# Editing a minibinder against a DUF481 domain-containing protein

Target sequence: MRLSVLFASLLLPFGVQAQTFMFDDAEDMDTTTEEAWEASAEFGLLFTTGNTETESLKAKLNVAKDIRNWRHKGVLDYYTAEQENQDTGETTETADRLFLSAQSNYKFDPESKSSLFIFGSYEEDVYSGYEYQSTVAVGYGARYRYSENLYADYEIGPGYSRVKPVDENRNPLEAEGSAILRLAGSMTWDISENSRFNALVSSEIGEDNTKSRAEVSISSNINSSLALKVSVSGTHNSEVASEDIENLDTETAVTIVYTF

Starting binder, 90 residues: SRFFRRVLEKLLRRAERLTKRADEYQPETNEALDRAMRALREAARSGRNPRAARRALRAVKRLQKYLNKVYDYVRAILKAAQRILRRALQ

Predicted starting complex, target first:
């Protein structure tokens, strides 16, 4: 409870600032932030043994708010992994990924499945071939509800990406910018009262690089605030600066999810 | 325990780097917006649609205020994170 108030208080000004920007006249805007935020935090550790020993950590924070015609969402996601070479005892980092995103959707009316969106993201992940990748996009989104337990979101829009590639030794190269087309889809399926399936896919298609990401997860409630989640995700970049860098980078995680 | 300490150290270095990156990007952002506003002021004085140019100018001014507040907030959060991480590493 006190932690959720702290996290919400750190993120609330960003939601208010986005609404202020979208209106021509500030007095027409609802500036109150008294509406309830929904927030969750995930934390997970994975240790493996055998010929190769690995340790990984995942931490993720999600914040969302719905108010009248607006839907806001923020994500902070961190993943790191290390591997110990059994022959030398040397520890090598294999992943260190920071991902941050924010999106706001303006629904044409509160019950409309259609919306306009503005999206921004920033990612640092040298093991995917980039010191950073950033994206801003705007466009059209639609939500289709297939039952009380199943809905999907689809989004399309133009944007701009600025990236800073790395070479085979993880040294930064010159930053590049390009126009992109963003496509995204997600699905939320409440399999039962206590189990939920989520899937998310996105592709940012540019002239020089197409960045695609997919994540699937299953979570099961332990109680009203806690759930256990298993997830698999991957990020694919069609262009990397060196052939020694893999185009596909994957993560597997088991996490505890706390909903505030 | 050694793994967690390495994670905390990496996060501290990242927070320091991101703070510097925000300090570097903020004046670049303001310079780009200032150029856009100068162009819009000229269009408002001598263009074929001055009402649209003035409306766009107001929007860019609001965007600039918003983005500067975002930079301030991000810096404050990153500096707070650094303090917490330094304390945890003592």
């Amino acid at each position: 409870m006190r932690l959720s108030v702290l996290f919400a208080s750190l993120l609330l000004p960003f939601g208010v600032q986005a609404q202020t920007f979208m209106f021509d006249d500030a007095e027409d805007m609802d500036t109150t932030t008294e509406e309830a935020w929904e927030a969750s935090a995930e934390f997970g550790l994975l240790f493996t043994t055998g010929n190769t020993e690995t340790e990984s950590l995942k931490a993720k924070l999600n914040v969302a708010k719905d108010i009248r015609n607006w839907r806001h969402k923020g994500v902070l996601d961190y993943y790191t992994a290390e591997q110990e070479n059994q022959d030398t005892g040397e520890t090598t980092e294999t992943a260190d990924r920071l991902f941050l995103s924010a999106q706001s959707n303006y629904k044409f009316d509160p019950e409309s499945k259609s919306s306009l969106f503005i999206f921004g993201s920033y990612e640092e992940d040298v093991y995917s071939g980039y010191e950073y990748q950033s994206t801003v996009a705007v466009g059209y989104g639609a939500r289709y509800r297939y039952s009380e337990n199943l809905y999907a979101d689809y989004e399309i829009g133009p944007g701009y990406s600025r990236v800073k590639p790395v070479d085979e030794n993880r040294n930064p190269l010159e930053a590049e910018g390009s126009a992109i087309l963003r496509l995204a889809g997600s699905m939320t399926w409440d399999i039962s009262e206590n189990s939920r399936f989520n899937a998310l896919v996105s592709s940012e298609i540019g002239e020089d690089n197409t960045k695609s990401r997919a994540e699937v997860s299953i979570s099961s409630n332990i109680n009203s605030s806690l759930a256990l989640k298993v997830s698999v995700s991957g990020t694919h970049n069609s262009e990397v600066a060196s052939e020694d860098i893999e185009n596909l980078d994957t993560e597997t995680a088991v996490t505890i999810v706390y909903t505030f | 325990s050694r793994f967690f300490r390495r994670v905390l150290e990496k996060l501290l270095r990242r927070a320091e780097r991101l703070t510097k990156r925000a300090d570097e990007y903020q004046p670049e952002t303001n310079e780009a917006l200032d150029r856009a506003m100068r162009a819009l002021r000229e269009a408002a004085r001598s263009g074929r649609n001055p009402r649209a140019a003035r409306r766009a100018l107001r929007a860019v001014k609001r965007l600039q205020k918003y983005l500067n507040k975002v930079y301030d907030y991000v810096r404050a959060i990153l500096k707070a994170a650094q303090r917490i991480l330094r304390r945890a590493l003592q």

All structures and binding outcomes here are computed predictions, with no measurements behind them.

## Design 1: K10R, L18F, P50A

In the binder's first helix, Lys10 hydrogen-bonded to target Thr80 and formed a salt bridge with Glu93, while Leu18 rested on target Tyr122. Pro50, in the second helix, had no steady contact. The edited binder was predicted to grip the target more tightly, and all three edits were carried forward.

In a shifted pose, Arg10 kept the lysine's partners and added target Glu82 and Asp96. Phe18 lay against Leu98 and Glu124, and Ala50 stayed off the target. Arginine's broad charged group plausibly suited this acidic cluster, though the edits were not tested separately.

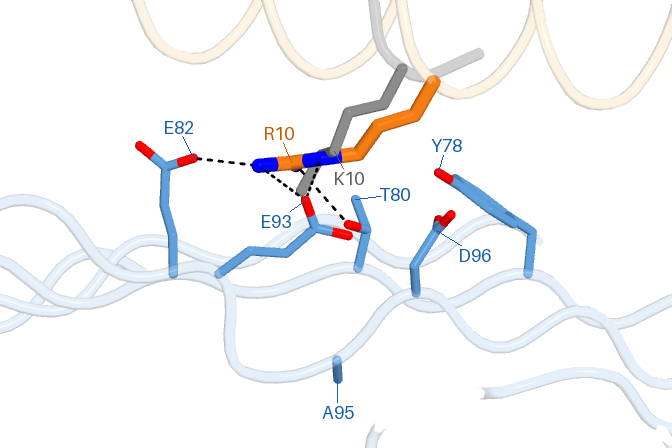
K10R, with the old side chain gray, the new one orange and target residues, including Thr80, Glu82, Glu93 and Asp96, blue. Each close-up shows one of several predicted models, with close polar atoms joined by dashes; some don't hold up in repeat predictions, and the text doesn't count them.

## Design 2: Y25M

Binder Tyr25, further along the first helix, only grazed target Ser4 in the best design so far. Predicted binding held steady, and the edit was not kept. The pose moved and Met25 found no lasting partner, suggesting that the ring had contributed little in this arrangement.

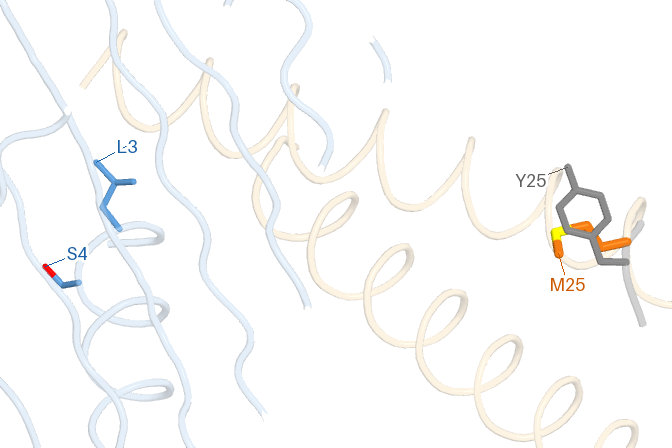
Y25M beside target Leu3 and Ser4.

## Design 3: F18V, T29Q

Binder Phe18 leaned on target Leu98 and Glu124, and binder Thr29 hydrogen-bonded to target Ser4. Relative to the best design so far, these edits lowered the predicted affinity and were dropped.

The pose shifted, and neither new residue held a contact. Valine was probably too short to reach the surface that phenylalanine had covered, but the lost hydrogen bond may also have mattered.

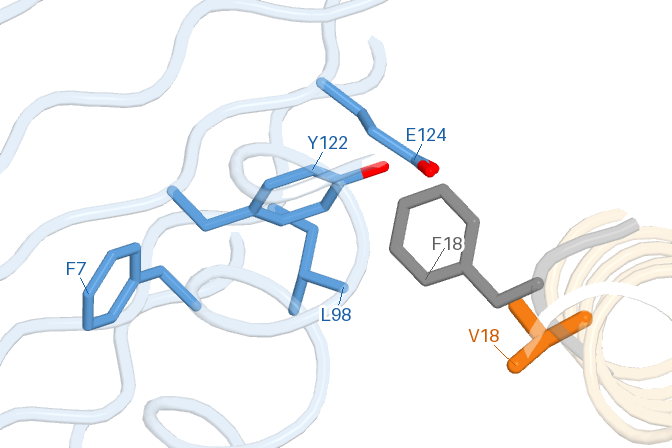
F18V with target Leu98, Tyr122 and Glu124.

## Design 4: F3Y

Near the binder's N-terminus, Phe3 nestled against target Glu55, Ser56, Leu57 and Glu82. The effect of F3Y on predicted binding was a large loss, and phenylalanine stayed.

The variant could not be placed on the target with confidence, so it offered no contacts to inspect. Since tyrosine adds only a hydroxyl, the site may have had no room or hydrogen-bond partner for it.

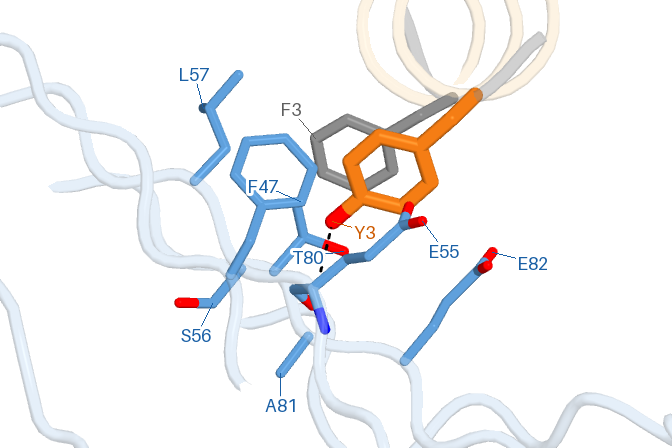
F3Y among target Phe47, Glu55, Ser56, Leu57 and Glu82.

## Design 5: R14H

Binder Arg14, midway along the first helix, formed salt bridges with target Asp96 and Glu124, hydrogen-bonded to the Asp96 backbone and touched Leu98. The R14H form was predicted to hold the target more tightly and became the best design so far.

His14 hydrogen-bonded to both acids while fitting against target Tyr78 and Leu98. As the pose adjusted, binder Phe3 reached target Phe47 and binder Arg17 settled against target Glu124 and Glu131, although Phe18 lost its earlier contacts. A compact polar ring apparently suited this partly acidic, partly hydrophobic spot better than a long, charged side chain.

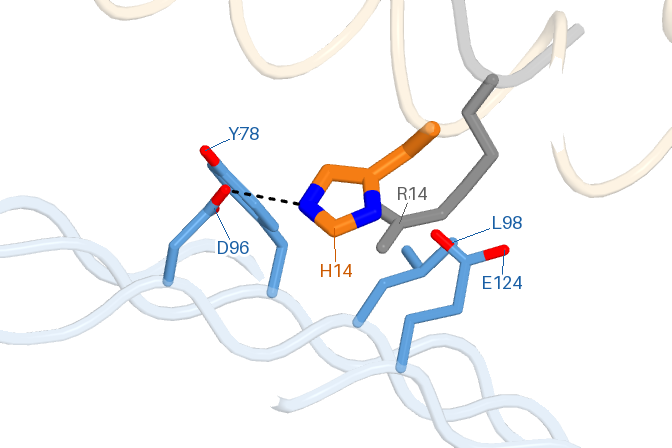
R14H with target Tyr78, Asp96, Leu98 and Glu124.

## Design 6: R17K, E28Y

Binder Arg17 made salt bridges with target Glu124 and Glu131, and binder Glu28 made one with target Arg162. Predicted binding deteriorated, so neither edit was kept.

Lys17 still touched Glu124 but without the salt bridges, Tyr28 had no steady partner, and binder Tyr25 came off Arg162. Lost charge pairing was the likely cost, though it could not be assigned to one position.

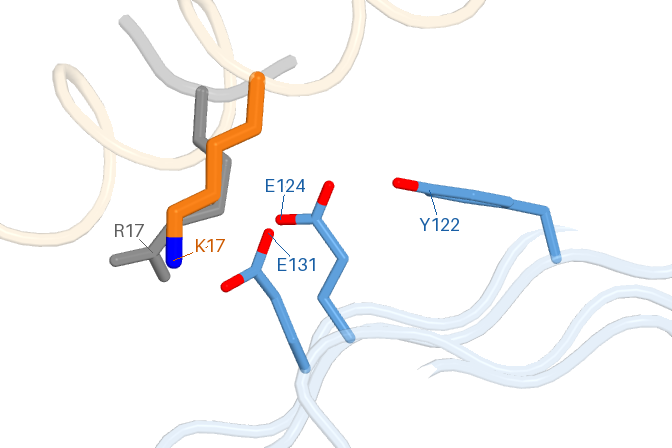
R17K near target Tyr122, Glu124 and Glu131.

## Design 7: F3K, H14N

Binder Phe3 sat against target Phe47, Leu57 and their neighbors, while binder His14 linked target Asp96 and Glu124 beside Tyr78 and Leu98. The modelled affinity fell far below that of the best design so far, and the pair was discarded.

No reliable pose emerged. Lysine would bring a charge to a partly hydrophobic site, and asparagine would offer hydrogen bonds without histidine's ring. The F3Y result made position 3 a suspect, without clearing H14N.

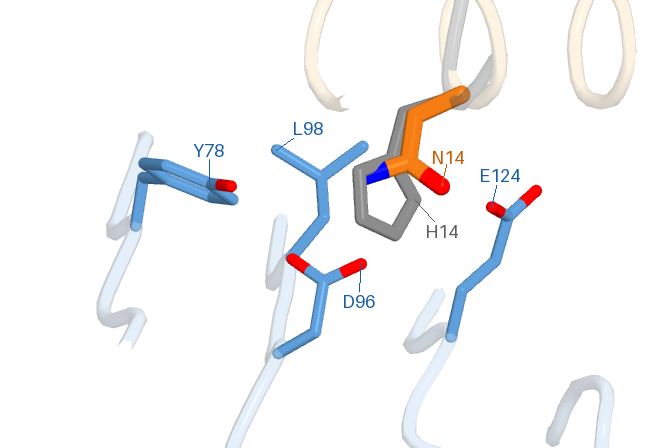
H14N laid onto the earlier design's pose, with target Tyr78, Asp96, Leu98 and Glu124.

## Design 8: R6Q, R21K

Binder Arg6 formed a salt bridge with target Glu82, and binder Arg21 lay against target Tyr122 and Tyr132. Predicted engagement was greatly reduced, and both edits were dropped.

The modelling gave no trustworthy placement. Glutamine could not supply the charge for Glu82, and lysine lacks the flat end that lets arginine stack on aromatic rings. Either or both might have been responsible.

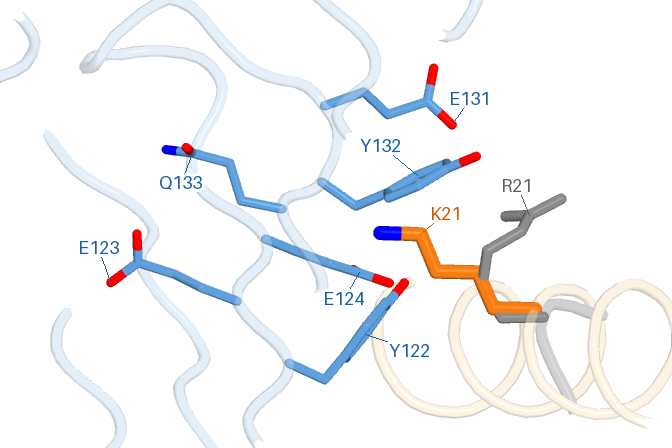
R21K laid onto the earlier design's pose, near target Tyr122, Glu131 and Tyr132.

## Design 9: H14R, R58H

These edits returned binder His14, which touched target Tyr78, Asp96, Leu98 and Glu124, to arginine and replaced Arg58, a second-helix residue with no steady contact. This form was expected to grip less tightly and was set aside.

Arg14 recovered its salt bridges but missed Tyr78, and the shifted pose cost binder Arg17 its bridge to target Glu131. His58 made no lasting contact. Together with Design 5, this pointed to position 14 as the likely cause.

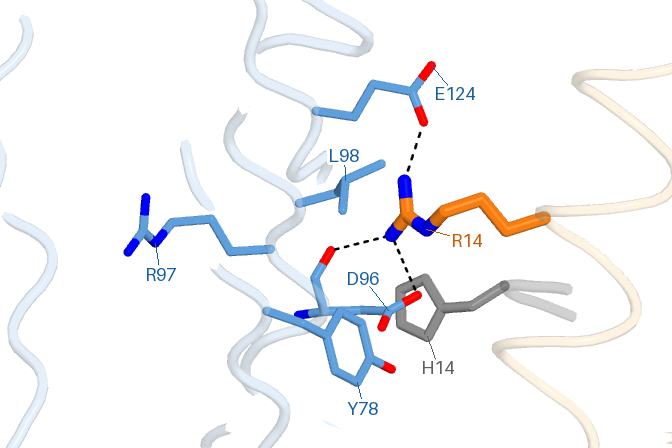
H14R with target Tyr78, Asp96, Leu98 and Glu124.

## Design 10: Y25F, A76E

In the best design so far, binder Tyr25 hydrogen-bonded to target Ser134 and rested on Arg162. Ala76, in the binder's second helix, had no steady partner. Predicted binding stayed about the same, and the edits were not adopted.

Phe25 lay against target Tyr132 and Arg162, while Glu76 stayed off the target. Elsewhere, binder Arg21 gained a salt bridge to target Glu131, and His14 lost target Tyr78. The hydroxyl seemed dispensable, although these changes may have offset one another.

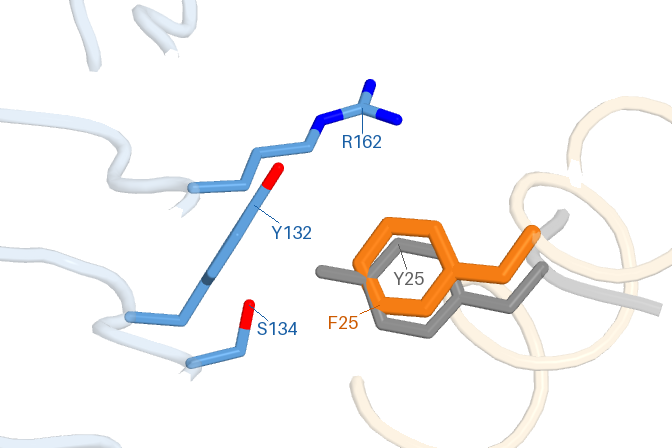
Y25F with target Tyr132, Ser134 and Arg162.

## Design 11: R21F, L67Q

Binder Arg21 rested on target Tyr122 and Tyr132, whereas Leu67, in the second helix, made no steady contact. These edits raised the predicted affinity, and both were carried forward in the new best design so far.

Phe21 kept both tyrosines and also reached target Ser134, while Gln67 stayed off the target. With the shift in pose, binder Phe18 gained a backbone hydrogen bond to target Glu124, and binder Val7 left target Thr80. An aromatic ring probably matched the tyrosine patch better, but an indirect effect of L67Q could not be excluded.

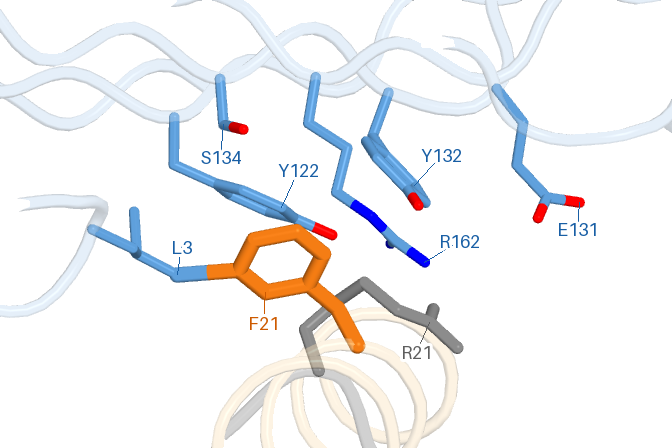
R21F with target Tyr122, Tyr132, Ser134 and Arg162.

## Design 12: R13K

Binder Arg13, in the first helix, formed salt bridges with target Glu93 and Asp96. Predicted engagement with lysine was comparable to the best design so far, and arginine was retained.

The pose shifted and Lys13 had no steady contact, so those bridges apparently added little. Perhaps binder Arg10, which had engaged the same acids, was enough.

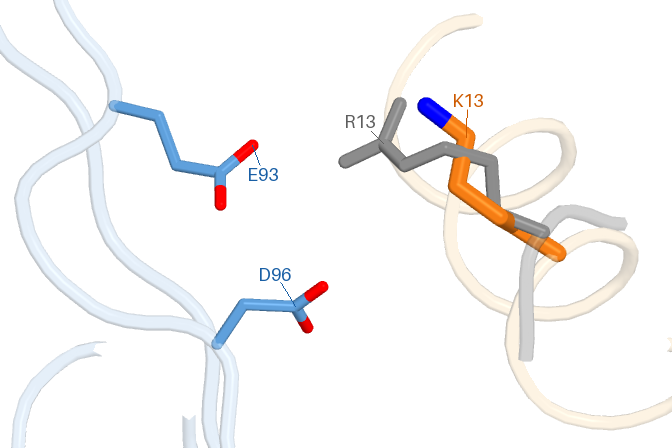
R13K beside target Glu93 and Asp96.

## Design 13: R17K, F21M, Y71E

Binder Arg17 touched target Glu124 and paired with Glu131, and binder Phe21 covered target Tyr122, Tyr132 and Ser134. Tyr71, in the binder's second helix, had no steady contact. This form was predicted to grip far less tightly and was discarded.

No pose could be assigned with confidence. R17K had also been part of the predicted loss in Design 6, and methionine lacks a flat face for the tyrosines. Glu71 might also have disturbed the binder's fold, so the cause remained open.

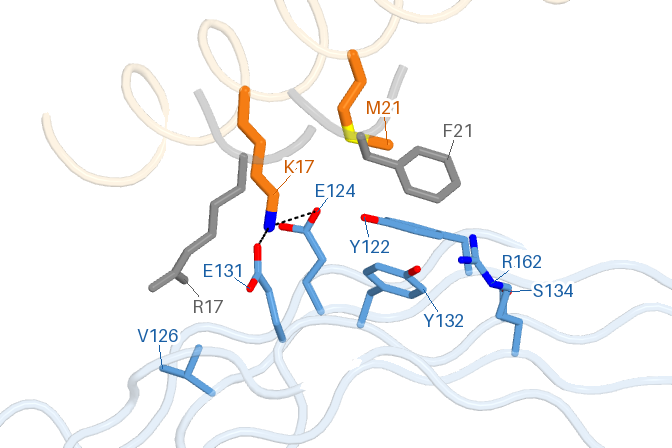
R17K and F21M with target Tyr122, Glu124, Glu131 and Tyr132.

## Design 14: L11I, T29I

Binder Leu11 leaned on target Tyr78, and binder Thr29 by now had no steady partner. Computed binding held steady, and neither edit was kept.

Ile11 preserved the Tyr78 contact, as might be expected of a similarly sized hydrophobic residue, and Ile29 stayed off the target. Binder Phe4 gained target Phe47, while Phe18 lost its backbone hydrogen bond.

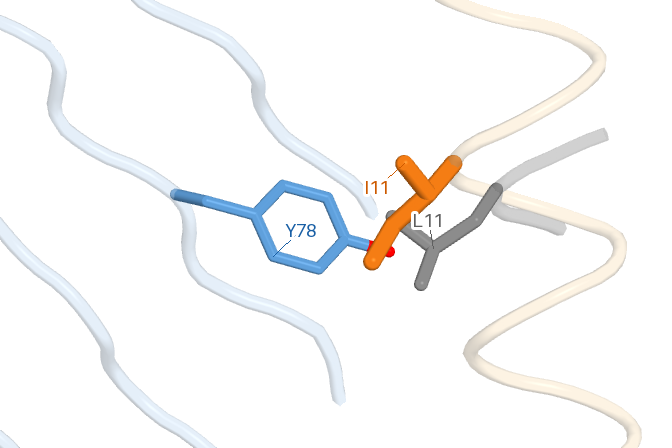
L11I beside target Tyr78.

## Design 15: R10G, E28Q

Binder Arg10 engaged target Thr80, Glu82, Glu93 and Asp96, while binder Glu28 paired with target Arg162. The predicted affinity dropped below that of the best design so far, and the edits were left behind.

In a shifted pose, Gly10 had no steady contact, Gln28 only brushed Arg162, and binder Arg13 lost its bridge to target Glu93. Both edits removed a complementary charge, and glycine may also have loosened the helix.

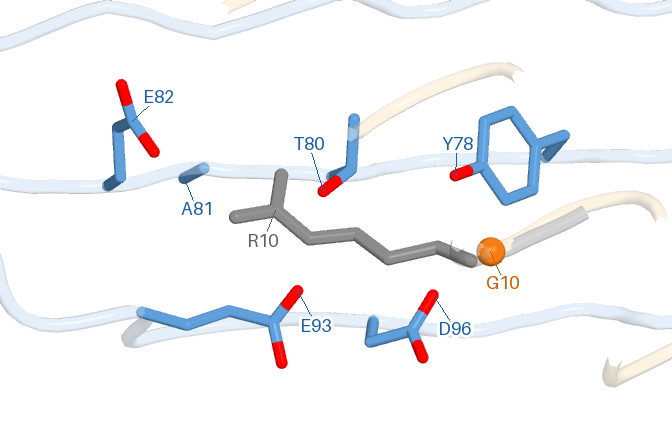
R10G with target Thr80, Glu82, Glu93 and Asp96.

## Design 16: A76I

Ala76, in the binder's second helix, had no lasting contact with the target. Predicted engagement was essentially unchanged, so alanine stayed.

Ile76 also stayed off the target, although binder Tyr73 and Ile77 picked up target Pro13 and Leu10, respectively. As with glutamate in Design 10, the side chain here seemed to matter little.

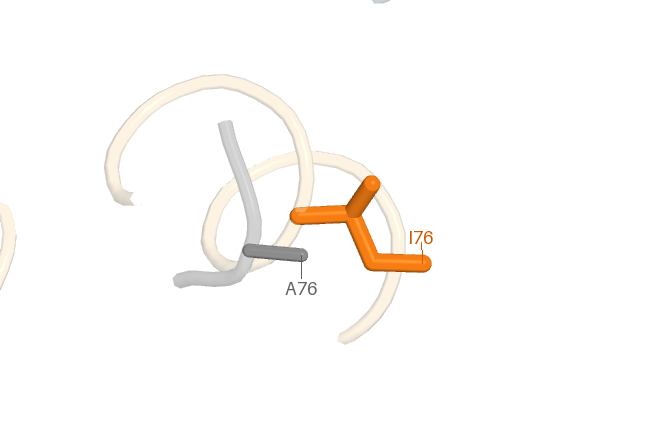
A76I, with no target residue close enough to be drawn.

## What the predictions favor for this target

The best design overall was Design 11, carrying K10R, R14H, L18F, R21F, P50A and L67Q. It had a confidently modelled interface and was predicted to bind far better than the starting design.

Final binder: SRFFRRVLERLLRHAERFTKFADEYQPETNEALDRAMRALREAARSGRNARAARRALRAVKRLQKYQNKVYDYVRAILKAAQRILRRALQ

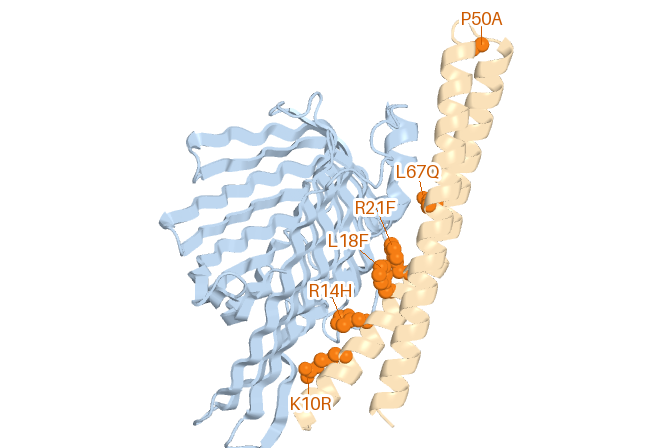
The final complex, with the target pale blue, the binder pale orange and side chains that differ from the start as orange spheres.

The predictions favor a binder whose first helix lies across the target's strands, with rings on hydrophobic patches and charges beside opposite charges. The firmest evidence, from single edits, supports binder Phe3 against target Phe47 and Leu57, and binder His14 among target Tyr78, Asp96, Leu98 and Glu124.

Combined edits suggest, less firmly, a large hydrophobic side chain at binder position 18, finally against target Leu100 and Tyr122, and phenylalanine at 21 against target Tyr122 and Tyr132. They also favor arginine at 6 and 10 for the acids around target Glu82 and Glu93, arginine at 17 for target Glu131, and glutamate at 28 for target Arg162. Either leucine or isoleucine appears to serve at 11, while positions 13, 25 and 76 tolerated the edits tried.

The predictions argue most clearly against tyrosine at binder position 3 and arginine at 14. More tentatively, they discourage shrinking residue 18, putting lysine at 17 or 21, putting methionine at 21, and removing the charges at 6, 10 and 28.